# Editing a minibinder against ribosomal RNA small subunit methyltransferase G

Our target is ribosomal RNA small subunit methyltransferase G from Alphaproteobacteria.

Target sequence: MEVSDQIKVFQKLYNVPRETIDQFTEYHKLLIESQEKTNLVGSGTISSIWTRHFSDSAKLTDRIISHKNKHNNSIRVCDVGSGAGFPGLVCFLILLSQTNEVSMTLIESNKKKCEFLARVKKKLMLSVSIINERVEKVEEKYDVILSRAVAPLHNLLKLLLPLSKKYTVFLLPKGKNYQKEIEKAKKLWKFSYKIVKNSYLLDKSGGVTLEIVDLKKK

Starting binder: SEEQEREARREEIEWIKQRLRRLEDLVEEKLADAGPEEVLEAKEVLEEQIAAAEKMAANPEKVTEEELDRLALTLILLLVFFARAEEANQ

Every structure and outcome here is a model's prediction rather than an experimental measurement.

## E to F at position 5, R to M at position 19

With these edits, predicted affinity falls far below the starting design's. In the first helix, E5 hydrogen-bonds to target Y178 and Q179, while R19 pairs with target D62 and bonds to the L13 backbone. Greasy replacements cannot supply those bonds, and the candidate has no reliable placement. We keep the start.

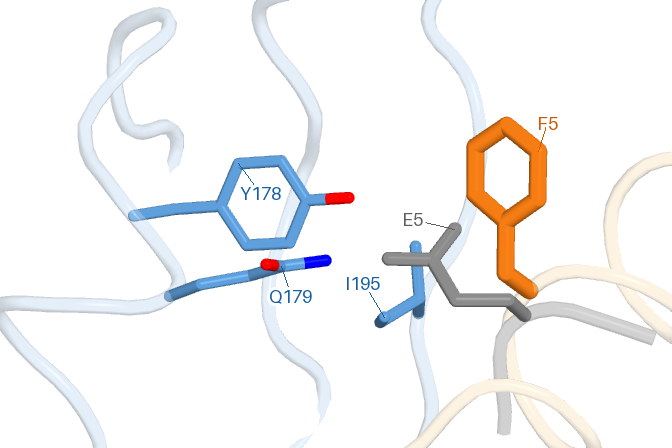
E to F at position 5 near target Y178, Q179 and I195, with the old side chain gray, the new one orange and target residues blue. Throughout, dashed lines are the polar contacts of just the one model drawn; some don't hold up in repeat predictions, and the text doesn't count them.

## E to L at position 5, E to D at position 12

This candidate is predicted to bind less readily, so we drop it. L5 still rests against target I195 but gives up the hydrogen bonds. D12 keeps the negative charge yet loses target K59 and Y200, probably because it is too short.

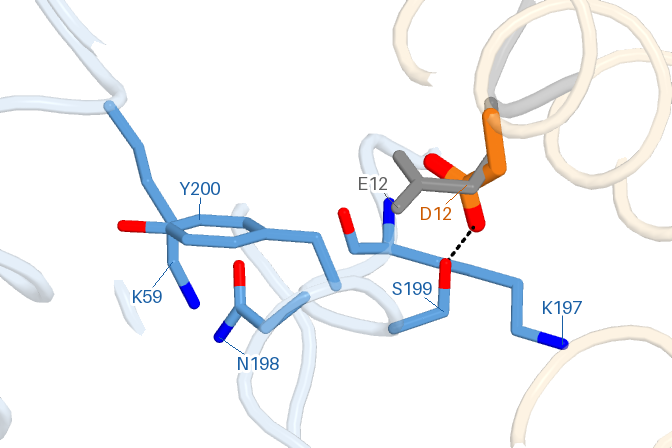
E to D at position 12, with target K59, K197 and Y200.

## L to V at position 26, L to F at position 79

Here modelled binding goes down sharply. The smaller V26 only grazes target K12. In the third helix, L79 lies against target V9, K12 and L13, and F79 loses V9. A flat ring may fit this patch poorly, though either edit could be responsible. The start remains our reference.

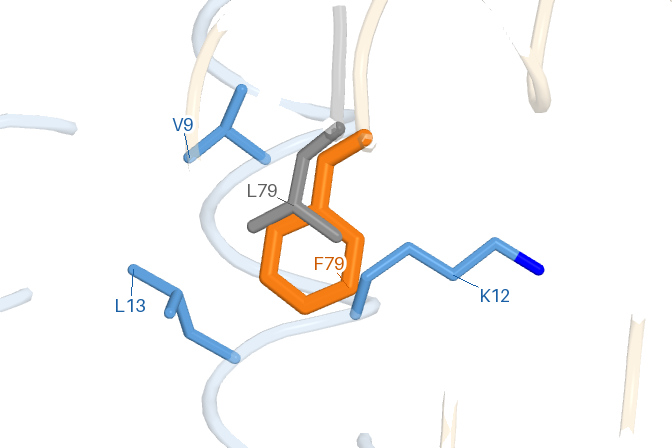
L to F at position 79, with target V9, K12 and L13.

## R to E at position 22, L to G at position 75

We expect this candidate to fall far short of the best design so far, and we discard it. R22 donates hydrogen bonds to the backbone of target K12 and L13, which glutamate cannot do. L75 hardly reaches the target, but glycine may weaken its helix. No dependable complex emerges.

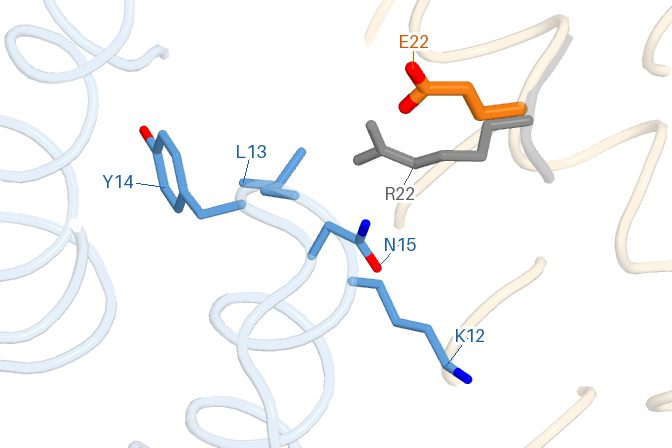
R to E at position 22, overlaid on the earlier pose, with target K12, L13, Y14 and N15.

## L to A at position 73, L to I at position 79

For this pair, predicted affinity rises, and both edits carry forward. Position 73 has no stable target contact before or after. I79 meets the same target V9, K12 and L13 as leucine, perhaps with a snugger shape. Binder L68 gains target Y200, while R22 loses its bond to L13. These contacts don't clearly explain the gain.

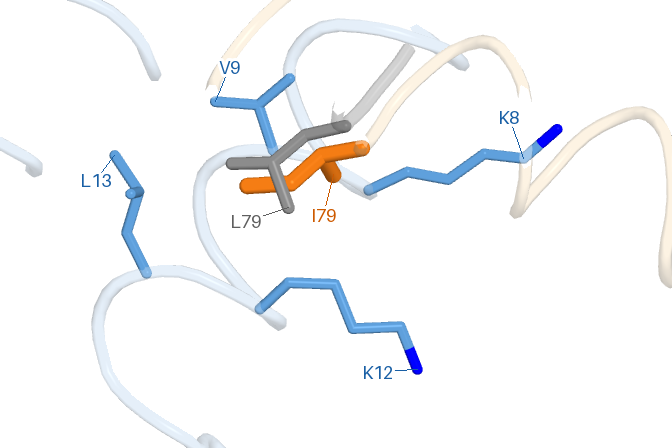
L to I at position 79, with target K8, V9, K12 and L13.

## Q to D at position 4, V to I at position 80

The binder is now predicted to bind less readily, so neither edit stays. D4 gains a hydrogen bond to target Y193 but leaves I195. I80 reaches beyond target D5 to M1 and V9. Meanwhile, binder S1 loses target Y193 and E11 loses target R63, so a loosened first helix may outweigh the added contacts.

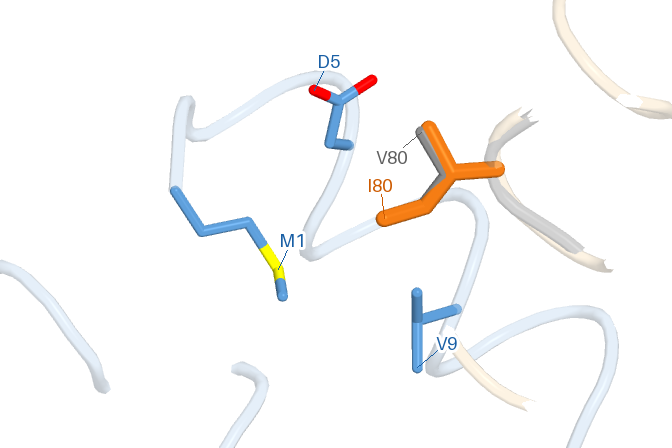
V to I at position 80, with target M1, D5 and V9.

## Q to V at position 4, I to Q at position 79

Computed binding drops steeply, and we set this candidate aside. The model cannot place it with confidence. Valine shortens the side chain that lies along target Y193 and I195, while glutamine puts a polar amide against target V9 and L13, where burial is probably costly.

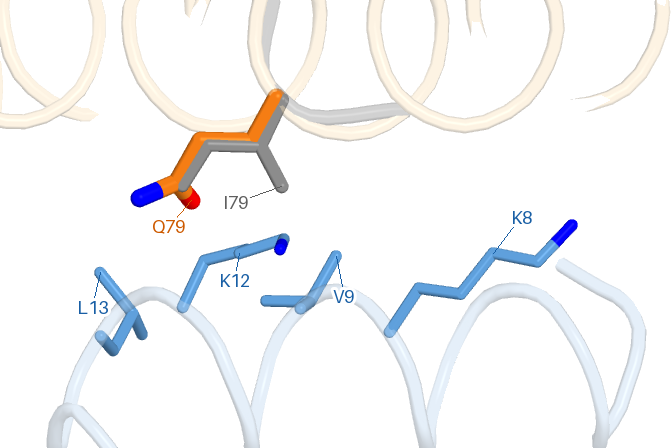
I to Q at position 79, overlaid on the earlier pose, with target K8, V9, K12 and L13.

## A to E at position 8, E to M at position 12

Given these edits, we expect much weaker binding than for the best design so far, which we keep. E8 extends from target I195 to K197. M12 touches target K197 and S199 but loses Y200 and, like aspartate earlier, the K59 salt bridge. Binder S1, Q4 and E5 also shed contacts, suggesting that a larger residue at position 8 displaces the helix.

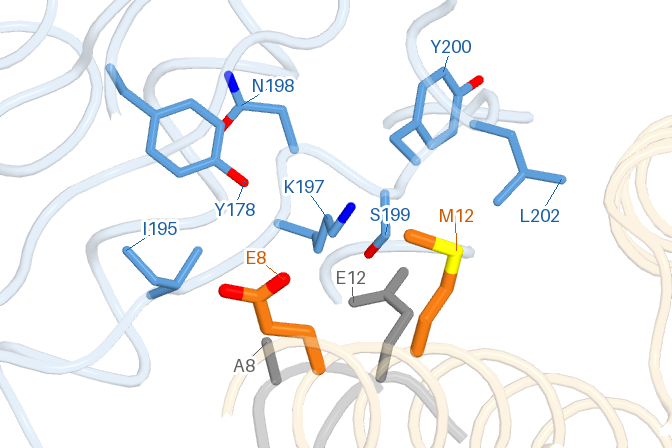
A to E at position 8 and E to M at position 12, with target I195, K197, S199 and Y200.

## A to S at position 72, E to Q at position 87

Predicted affinity stays about level, and the pair is not adopted. S72 is small enough to sit against target Y200 as alanine does, although binder L68 and D69 lose that ring. Q87 replaces the salt bridge to target K8 with a hydrogen bond, apparently an adequate substitute.

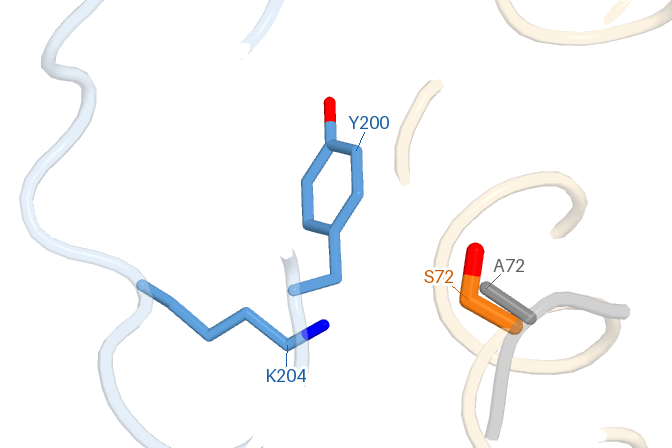
A to S at position 72, with target Y200 and K204.

## D to I at position 69, I to Q at position 79

This candidate is predicted to bind far less readily, and we drop it. Isoleucine removes a charge beside target Y200, and glutamine again faces the greasy target V9 and L13. Both candidates carrying Q79 lack a trustworthy pose, which points toward that edit without isolating it.

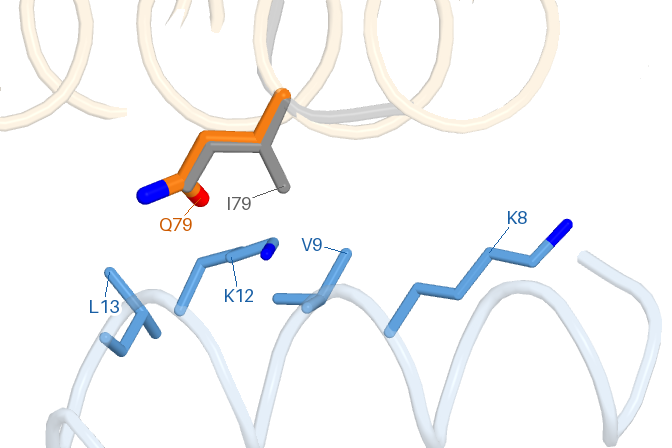
I to Q at position 79, overlaid on the earlier pose, with target K8, V9, K12 and L13.

## R to Q at position 22, V to Y at position 80

Modelled binding goes far down here, so the best design so far stands. The shorter Q22 loses arginine's hydrogen bond to the target K12 backbone. Y80 adds target V9 to its D5 contact, but binder L68 and D69 leave target Y200. As with isoleucine, extra bulk at position 80 brings no evident reward.

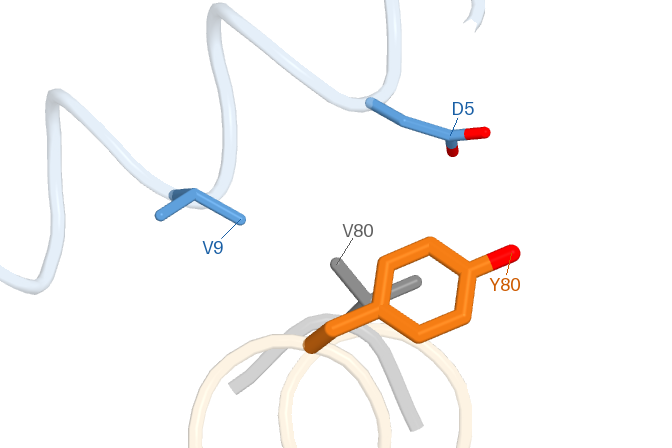
V to Y at position 80, with target D5 and V9.

## I to V at position 16, R to Q at position 84

We expect this candidate to fall short of the best design so far, and we leave it behind. Trimming I16 removes its contact with target Y200. Neutral Q84 gives up the salt bridge to target D5 and only brushes D5 and K8. Either loss could matter.

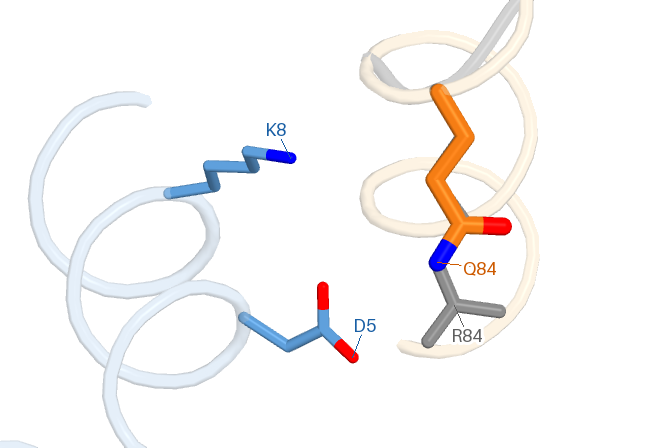
R to Q at position 84, with target D5 and K8.

## E to L at position 11, E to R at position 87

With these edits, predicted affinity falls, and neither is kept. L11 trades the salt bridge to target R63 for glancing contact with K194 and I195. R87 loses target K8, whose positive charge probably repels it. Both edits remove an acid facing a basic target residue.

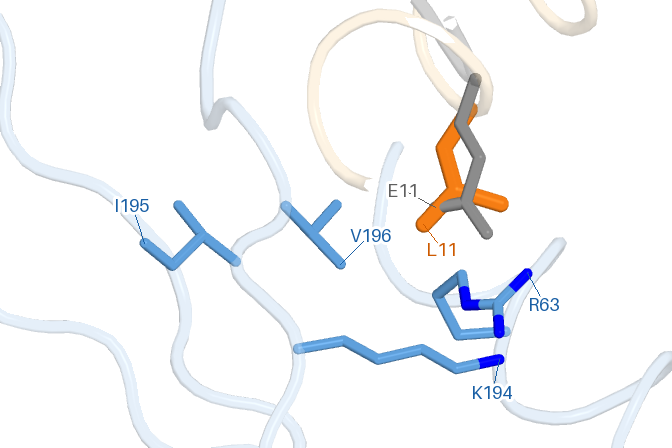
E to L at position 11, with target R63, K194 and I195.

## L to F at position 26, I to V at position 76

The binder is now predicted to bind more readily, and this becomes the best design so far. F26 still lies against target K12, offering its long side chain a broader surface. V76 keeps target V9 and L201 with less bulk. Binder W15 gains a hydrogen bond to target D62, and R22 regains the L13 backbone. The helices may settle better, but those same bonds appear in the preceding candidate, so they cannot be the whole explanation.

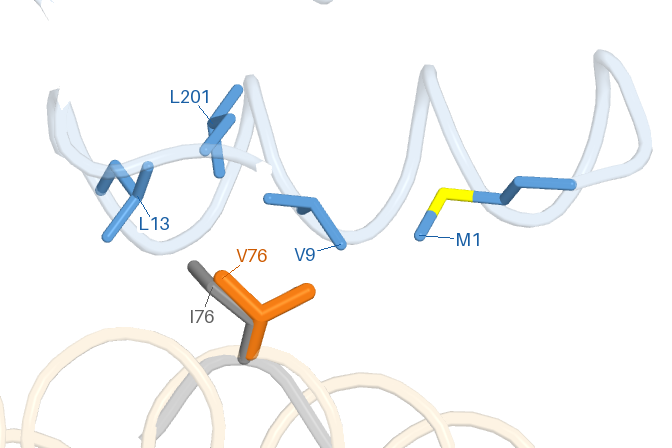
I to V at position 76, with target M1, V9, L13 and L201.

## S to G at position 1, E to D at position 87

Computed binding stays roughly put, so we carry neither edit forward. Position 1 bonds to target Y193 through its backbone, which glycine can also do. D87 preserves the salt bridge to target K8. Binder W15 loses its bond to target D62 at little apparent cost.

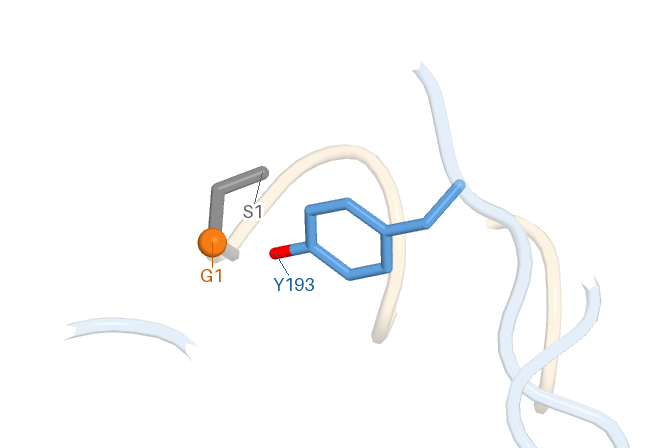
S to G at position 1, with target Y193.

## I to D at position 79, R to K at position 84

Given this pair, we expect binding far below the best design so far, and we discard it. No credible pose is found. Lysine keeps the positive charge facing target D5, whereas aspartate brings a charge to the hydrophobic target V9 and L13, making it the likelier cause.

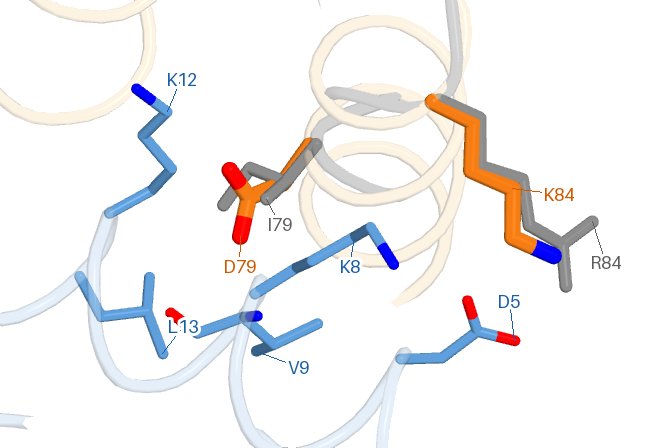
I to D at position 79 and R to K at position 84, overlaid on the earlier pose, with target D5, V9 and L13.

## A to K at position 8, E to N at position 87

Predicted affinity falls sharply, and the edits go no further. K8 in the binder keeps target I195 and adds a hydrogen bond to Y178, but binder E11 and E12 lose their bridges to target R63 and K59, with E12 pairing with K197 instead. Again, a long side chain at position 8 seems to shift the helix. N87 also loses hold of target K8.

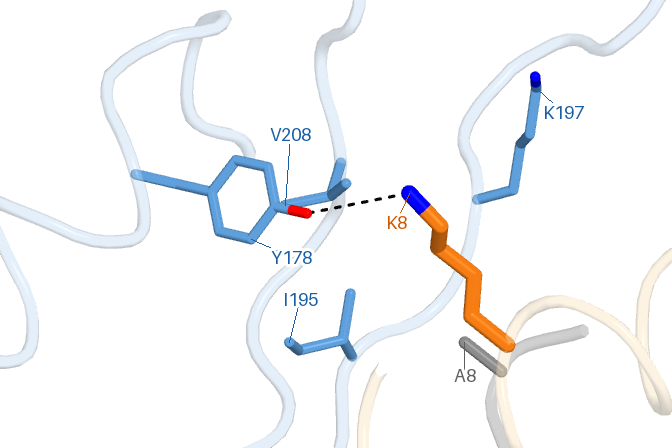
A to K at position 8, with target Y178, I195 and K197.

## I to M at position 79, R to H at position 84

This candidate is predicted to bind less readily, so we drop it. M79 is hydrophobic but, like phenylalanine, misses target V9 while keeping K12 and L13. H84 replaces the salt bridge to target D5 with a hydrogen bond. New contacts with target K197 and K204 elsewhere apparently fail to compensate.

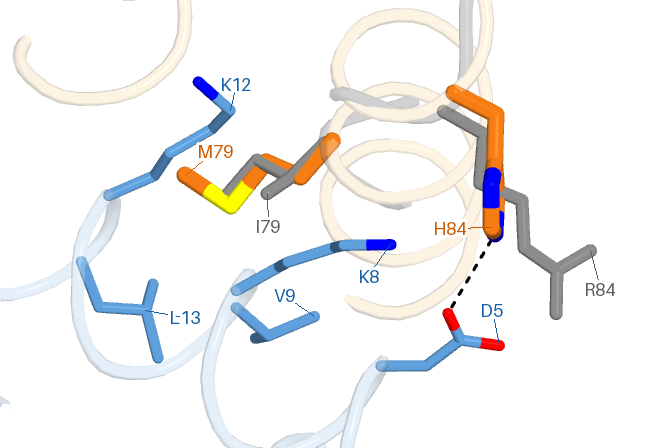
I to M at position 79 and R to H at position 84, with target D5, V9, K12 and L13.

## What the predictions favor

The best design overall carries L to F at position 26, L to A at position 73, I to V at position 76 and L to I at position 79. It has a confidently modelled interface and is predicted to bind far better than the start.

Final binder: SEEQEREARREEIEWIKQRLRRLEDFVEEKLADAGPEEVLEAKEVLEEQIAAAEKMAANPEKVTEEELDRLAATLVLLIVFFARAEEANQ

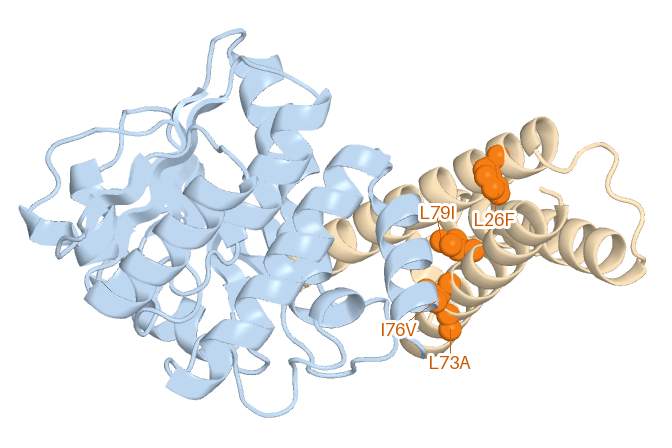
The final complex, with the target pale blue, the binder pale orange and the side chains that differ from the start as orange spheres.

Because edits come in pairs, our preferences for single positions are inferences. The predictions favor a hydrophobic center, with binder W15 against target L13, Y14 and Y200, V76 against V9 and L201, and F26 against K12. Position 79 suits a branched aliphatic residue that reaches target V9 as well as L13. Positions 8 and 80 seem best left small.

Around that center, they favor matched charges and hydrogen bonds: binder E11 with target R63, E12 with K59, R19 with D62, R84 with D5, and E5 with Y178 and Q179. Binder Q4 lies along target Y193 and I195, and R22 supplies a long donor for the target backbone at K12 and L13. Position 87 tolerates glutamate, aspartate or glutamine, each of which reaches target K8.

The predictions argue against polar or charged residues at position 79, bulk at position 8, a positive charge facing target K8, and giving up the surrounding salt bridges merely to add contacts.